A glutamate on one of the target's helices stands out at this site, ringed by polar, charged and greasy side chains from the binder. The target is an enamine/imine deaminase from unclassified Candidatus Heimdallarchaeota, possibly a single domain of it, and the partner is an 85-residue minibinder. All structures and binding effects here are computed, and none is measured.

Target sequence: MLEVIKSDKGSPPGGHYSQGIKVGNFLFTAGQVPVDPITKKVVNGSIENETHQVMKNLAGVAEAAGTSLSNTVKTTVFLTDMRYFNGFNKVYAEYYPINPPARSTVMVGPLLRDVHIEIEAIIYIPYI

Starting binder: MKKKTLLFKELGKNKKTGIRAFALLQVVETKDGKKYFAIKQLIKKDGEPPVVIYNQPLEAKDEKEAIKKFREFVREMQEYYRRRN

Predicted starting complex, target first:
Amino acid sequence: MLEVIKSDKGSPPGGHYSQGIKVGNFLFTAGQVPVDPITKKVVNGSIENETHQVMKNLAGVAEAAGTSLSNTVKTTVFLTDMRYFNGFNKVYAEYYPINPPARSTVMVGPLLRDVHIEIEAIIYIPYI
Amino acid sequence: MKKKTLLFKELGKNKKTGIRAFALLQVVETKDGKKYFAIKQLIKKDGEPPVVIYNQPLEAKDEKEAIKKFREFVREMQEYYRRRN
């Protein structure tokens, strides 16, 4: 029983995939990228600016699924350079002040649209 | 789904980022008519809409207990934000 999740607040899909899939009590998001969902443009200037936009996009997808970032179980963070880690981590922490999720952070090669960070998440959806 | 905000409190501001944090205590009514209390936390950067980053049901038998638990949550979070500065 799969449900496709779409949100005007999430990273617009740039290819043949869903922004999120709900199955049972879990949301699996596509990798969210630092694209402003209103303007459709890449957010530039710093890893901090990119991380803010990614986290806002994740929050939007979570909201569309009836949950919130506070129910995140796991994040997987793709950085194009580990020298971005401290800037990324500072911003990321603002979105998870309470019981931060499990996390993997790994270095990858170039990401599409010349962004420097992409984050996917598994988020619990409580039944209410 | 209907939501009514009972209390709204500022939690703090991160002076390095300019991000402000707030908490809300809400009564939420589901489509099948059940009611529950919830605590939400949101963050706001100047010039941007707020973002909900925390939304959890709050176990409480009545409004008085919910307010007490919410104020304890607020005190703990205000301490958290104070320490970050």

That glutamate is E94. Nearby on the target lie H52, K56 and K90 on helices, and S68, S70, N71, P97, I98 and I128 in loops. The binder faces them with four strands and a helix.

## Candidate 1: Y to W at position 54

Bearing Y to W at position 54, the binder is predicted to bind less strongly. Both rings pack from the fourth strand against the target's S70 and I98, and binder T17 gains contact with target K90. These contacts do not explain the loss, and tyrosine stays.

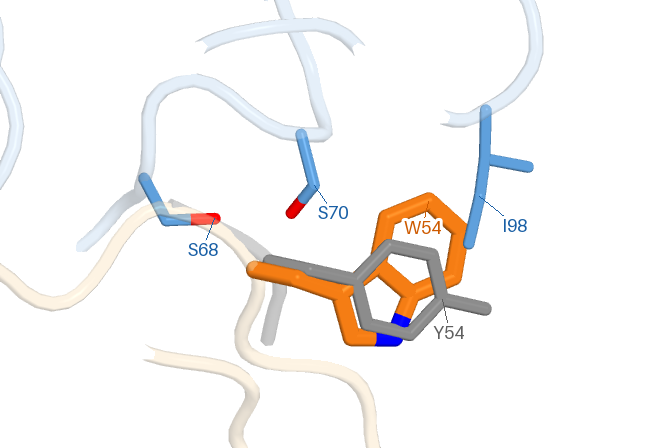
Y to W at position 54 near S68, S70 and I98, with the old side chain gray, the new one orange and target residues blue. Each close-up shows one of several predicted models, with close polar atoms joined by dashes; only those that persist from model to model count as bonds in the text.

## Candidate 2: E to M at position 48

In the calculation, E to M at position 48 appears to compromise binding. This loop glutamate forms a salt bridge with the target's K56. Methionine still touches the lysine but cannot pair with its charge, which probably accounts for the loss.

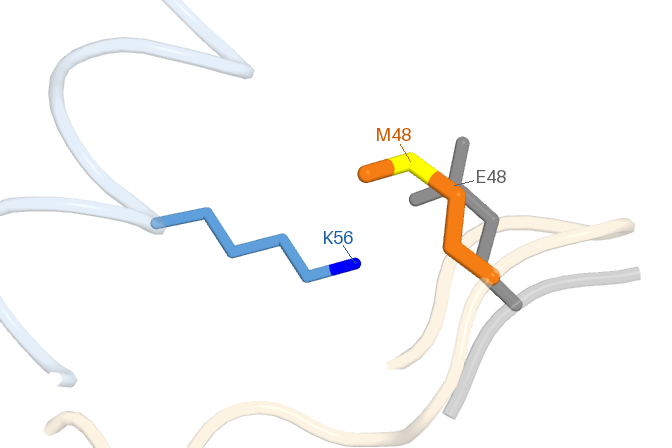
E to M at position 48 beside target K56.

## Candidate 3: Q to N at position 56

Carrying Q to N at position 56, the binder is expected to bind better than the best design so far. This fourth-strand residue keeps its hydrogen bonds to the target's S70 and N71, although its bond to the S70 backbone goes, as does one from the binder's N55 backbone to S70. The shorter amide may hold the remaining bonds with less strain. The change is kept.

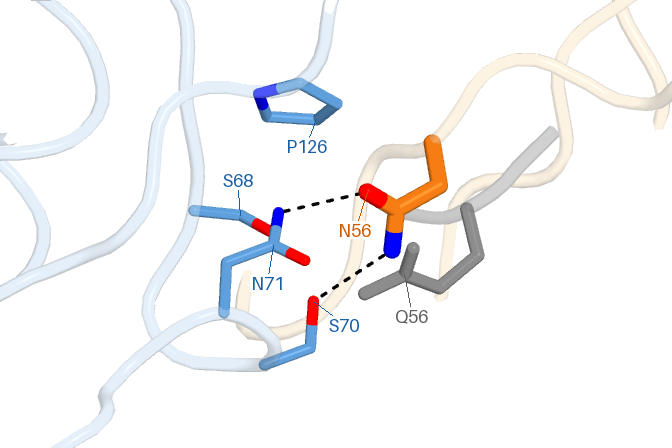
Q to N at position 56 with target S68, S70, N71 and P126.

## Candidate 4: Y to L at position 36

Swapped into the best design so far, Y to L at position 36 impairs predicted binding. The tyrosine, on the third strand, rests against the target's terminal I128. Leucine makes no lasting contact, presumably because it lacks the reach.

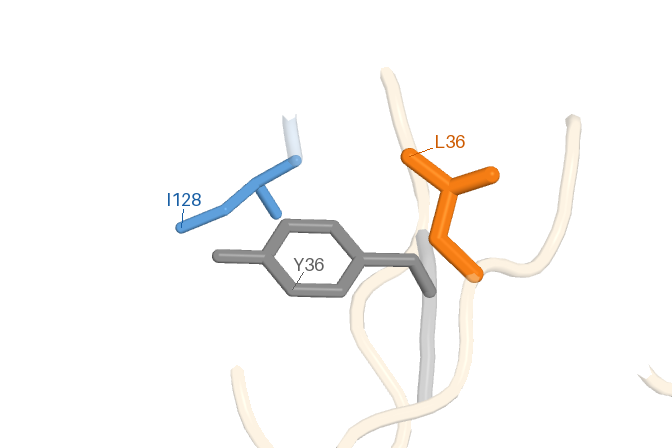
Y to L at position 36 near target I128.

## Candidate 5: K to E at position 16

Between the best design so far and the variant with K to E at position 16, the model favors neither. The loop lysine has no stable partner on the target, whereas glutamate packs against target K90 and forms a salt bridge with it. An exposed ion pair may barely repay the cost of shedding water. Lysine stays.

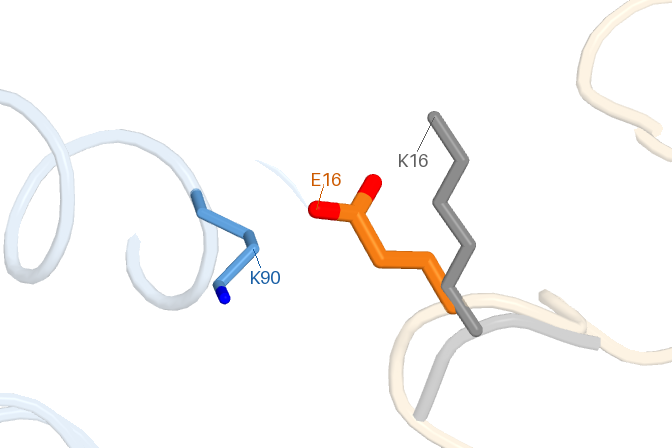
K to E at position 16 beside target K90.

## Candidate 6: N to D at position 55

Under N to D at position 55, the computed affinity hardly moves. Both residues hydrogen-bond from the fourth strand to the target's S68 through their backbone, so the side chain's charge probably matters little. Asparagine stays.

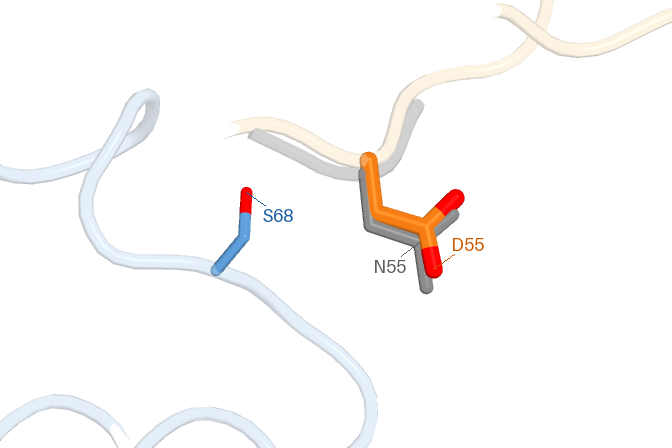
N to D at position 55 beside target S68.

## Candidate 7: V to L at position 52

With V to L at position 52, the binder is modelled as binding less strongly. Valine, on the fourth strand, only grazes the target's A59. Leucine instead meets target E63, while binder T17 picks up target E94. A greasy group against a carboxylate is a plausible penalty, and valine also suits strands better.

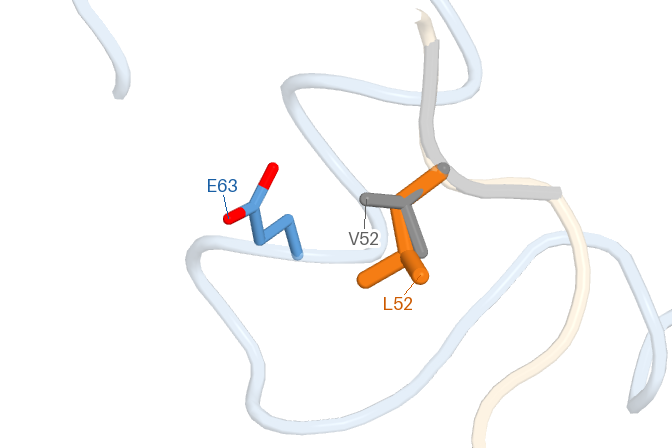
V to L at position 52 beside target E63.

## Candidate 8: Y to I at position 54

By the prediction, Y to I at position 54 appears to weaken binding. Isoleucine touches the target's S70 and I98 just as tyrosine does, so the contacts again give no reason. Since a larger and a smaller replacement both lose, tyrosine's particular shape may be what fits.

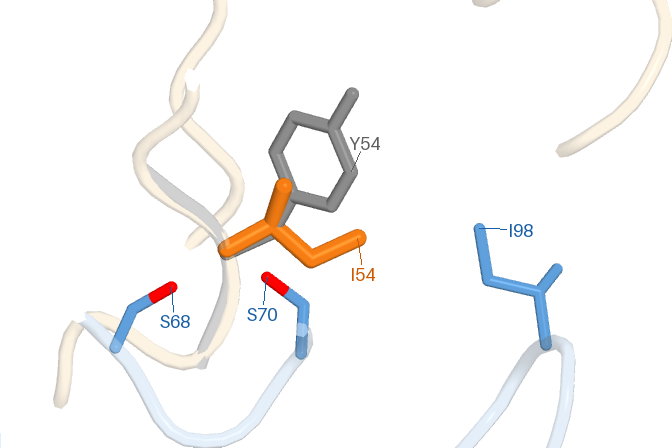
Y to I at position 54 with target S68, S70 and I98.

## Candidate 9: Q to Y at position 41

Carrying Q to Y at position 41, the binder is predicted to bind far worse than the best design so far. Glutamine, on the third strand, lightly brushes the target's P97 and I98, while tyrosine presses on P97. The ring may crowd a patch that the binder's I53, Y54 and helix already cover.

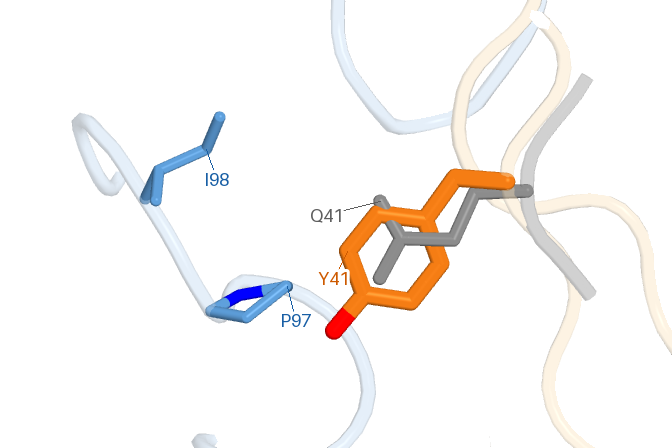
Q to Y at position 41 near target P97 and I98.

## Candidate 10: N to Q at position 14

Placed in the best design so far, N to Q at position 14 leaves computed binding about the same. Either amide, on the first strand, hydrogen-bonds to and packs against the target's E94. Binder T17 also comes to touch E94, without evident benefit, and asparagine stays.

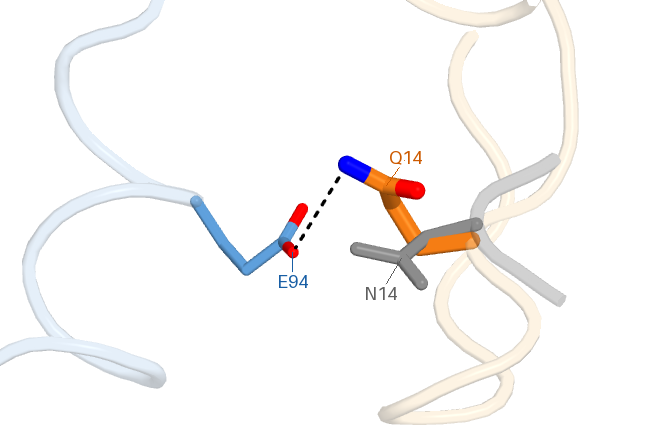
N to Q at position 14 beside target E94.

## Candidate 11: I to L at position 53

Of the best design so far and the variant with I to L at position 53, the former is the better predicted binder. Both residues pair backbone to backbone with the target's S70 and pack on its Y95 and P97. Leucine adds a backbone hydrogen bond to S70, but binder I19 loses touch with target E94. Isoleucine's branching near the backbone may seat the fourth strand better.

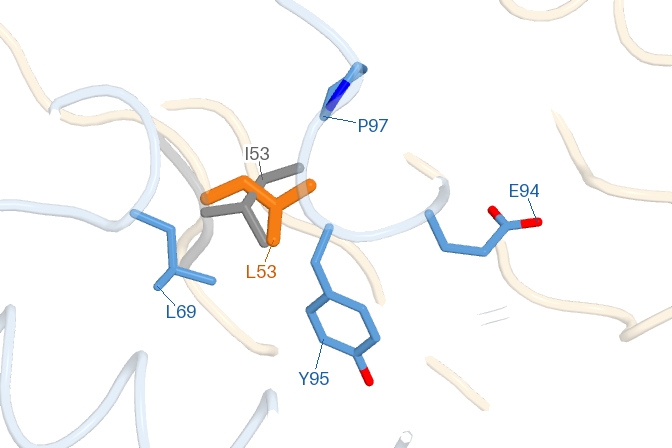
I to L at position 53 with target L69, E94, Y95 and P97.

## Candidate 12: N to F at position 55

Under N to F at position 55, the expected affinity is essentially unchanged. The backbone bond to the target's S68 persists and the ring finds no partner. As with aspartate, the main chain seems to do the work, and the change is not kept.

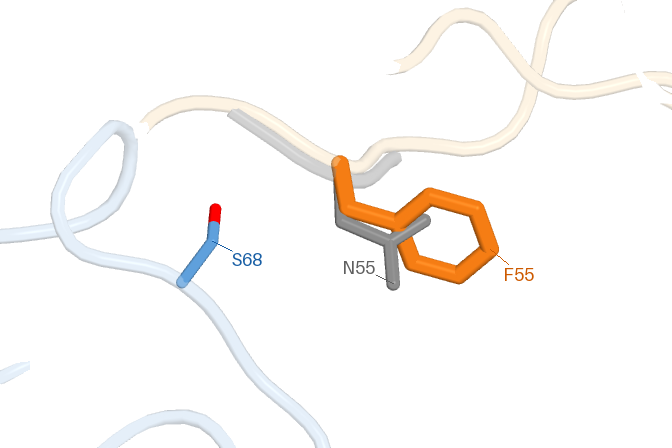
N to F at position 55 beside target S68.

## Candidate 13: N to G at position 56

Bearing N to G at position 56, the binder is predicted to bind much less strongly. The hydrogen bonds to the target's S70 and N71 vanish with the side chain, and nothing replaces them. Glycine may also loosen the strand. The loss suggests that this amide is an anchor.

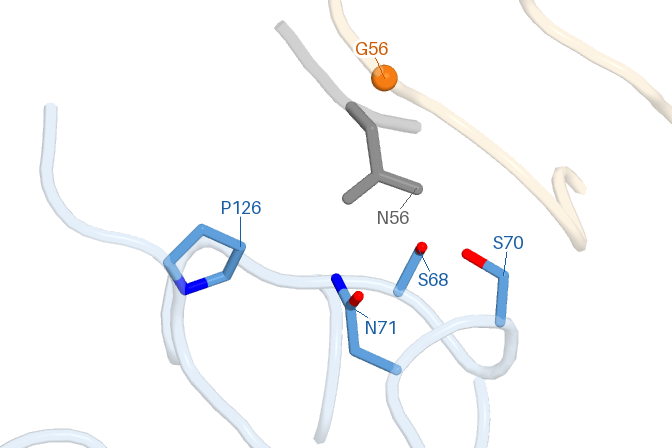
N to G at position 56 with target S68, S70, N71 and P126.

## Candidate 14: I to F at position 19

In the model, I to F at position 19 appears to boost binding. In the best design so far, this second-strand isoleucine touches only the target's E94, whereas phenylalanine spans E94 and H52. Binder T17 also settles against target K90 and E94, and binder I43 against E94. The broad ring probably fills the space between the two target helices better, and it is carried forward.

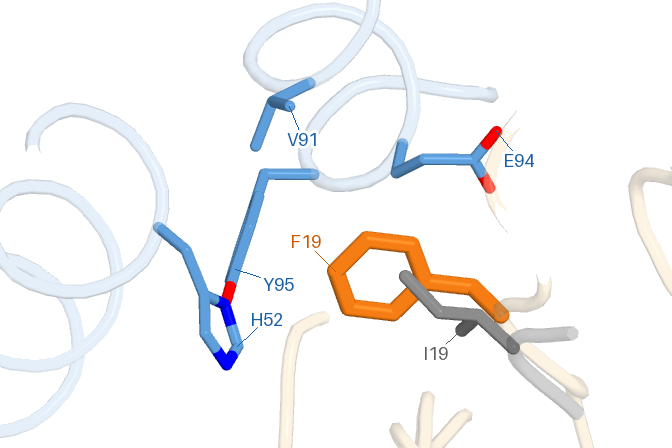
I to F at position 19 with target H52, V91, E94 and Y95.

## Candidate 15: N to S at position 14

Carrying N to S at position 14, the binder is computed to bind better than the best design so far. Serine keeps the hydrogen bond to the target's E94 but gives up the packing. Binder K16 now rests on target K90, and binder R84 hydrogen-bonds to the K90 backbone. A smaller donor may let these neighbors move closer. Serine is kept.

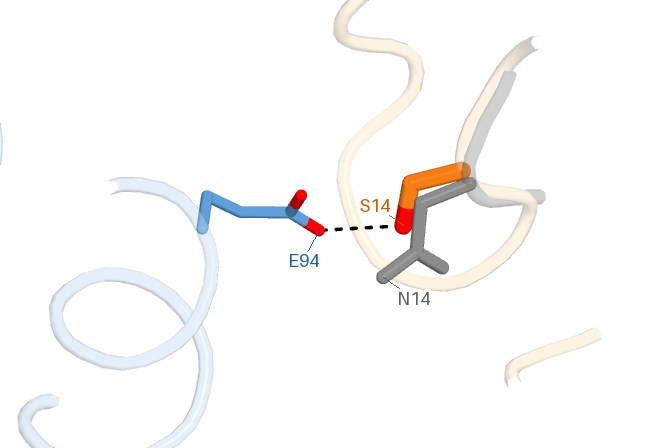
N to S at position 14 beside target E94.

## Candidate 16: K to E at position 16

Swapped into the current best design, K to E at position 16 makes no clear difference to predicted binding. Both side chains now pack against the target's K90, and this time no salt bridge forms. Charge seems unimportant here in either setting, and lysine stays.

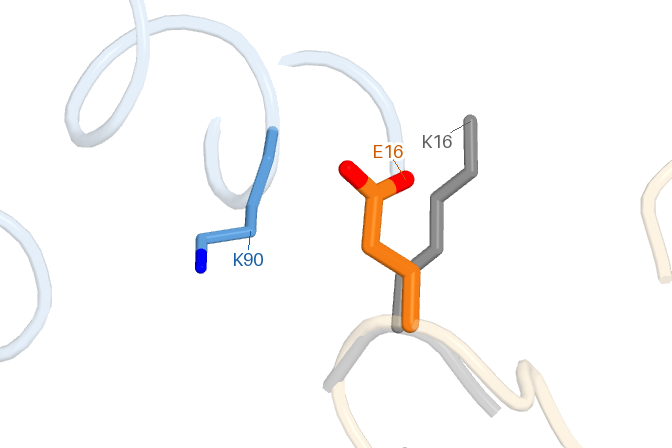
K to E at position 16 next to target K90.

## Candidate 17: E to Y at position 48

Of the best design so far and the variant with E to Y at position 48, the former is predicted to bind far better. The glutamate now hydrogen-bonds to the target's H52 as well as pairing with its K56. Tyrosine loses both bonds and merely packs on H52, which binder K45 no longer touches. Binder F19 gains target Y95, apparently too little to compensate.

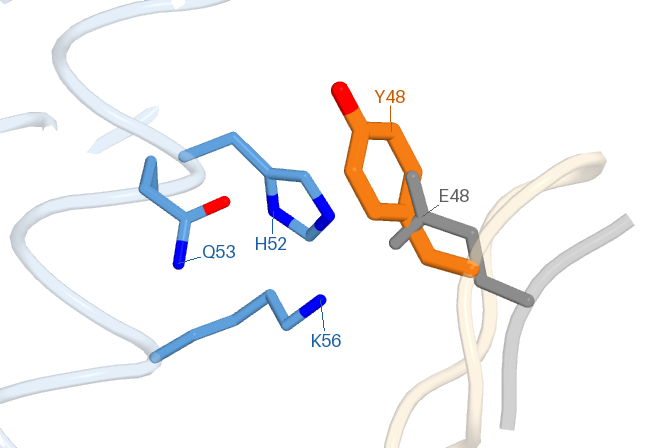
E to Y at position 48 with target H52, Q53 and K56.

## Candidate 18: E to G at position 48

Under E to G at position 48, the modelled affinity falls. Glycine abandons the target's H52 and K56, although binder F19 again reaches target Y95. Every replacement tried here removes the carboxylate and loses, which points to the charge. Tyrosine's larger loss may reflect added crowding.

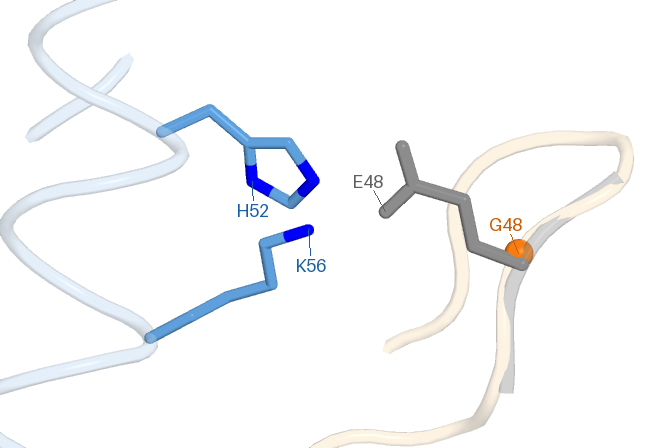
E to G at position 48 near target H52 and K56.

## What the predictions favor

The best design overall combines Q to N at position 56, I to F at position 19 and N to S at position 14. It is predicted to bind far better than the starting binder, and its modelled interface is a confident one.

Final binder: MKKKTLLFKELGKSKKTGFRAFALLQVVETKDGKKYFAIKQLIKKDGEPPVVIYNNPLEAKDEKEAIKKFREFVREMQEYYRRRN

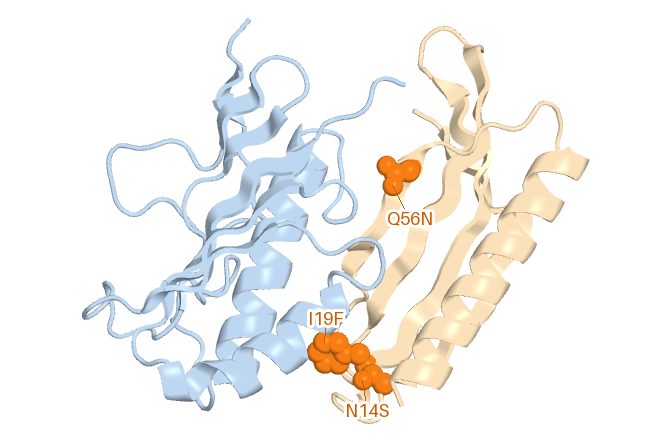
The final complex, with the target pale blue, the binder pale orange and side chains that differ from the start as orange spheres.

Around the target's E94, the predictions favor a small hydrogen-bond donor at binder position 14 and an aromatic ring at 19 that also reaches target H52. Binder R84 supplies a salt bridge to E94, though it is never varied. The target's H52 and K56 call for a carboxylate at binder position 48.

Along the target's S70 and N71, the favored binder strand has isoleucine at 53, tyrosine at 54 and a short amide at 56. The binder's helix covers target P97 and I98 with F73, M77 and Y80, also untested, and a tyrosine at binder position 36 reaches target I128. Binder positions 16 and 55 tolerate the replacements tried.

The changes to avoid are a bulky ring at binder position 41, leucine at 36, 52 or 53, and any that strip the polar group from 48 or 56. In these predictions, an added contact helps only when it suits the space and chemistry around it.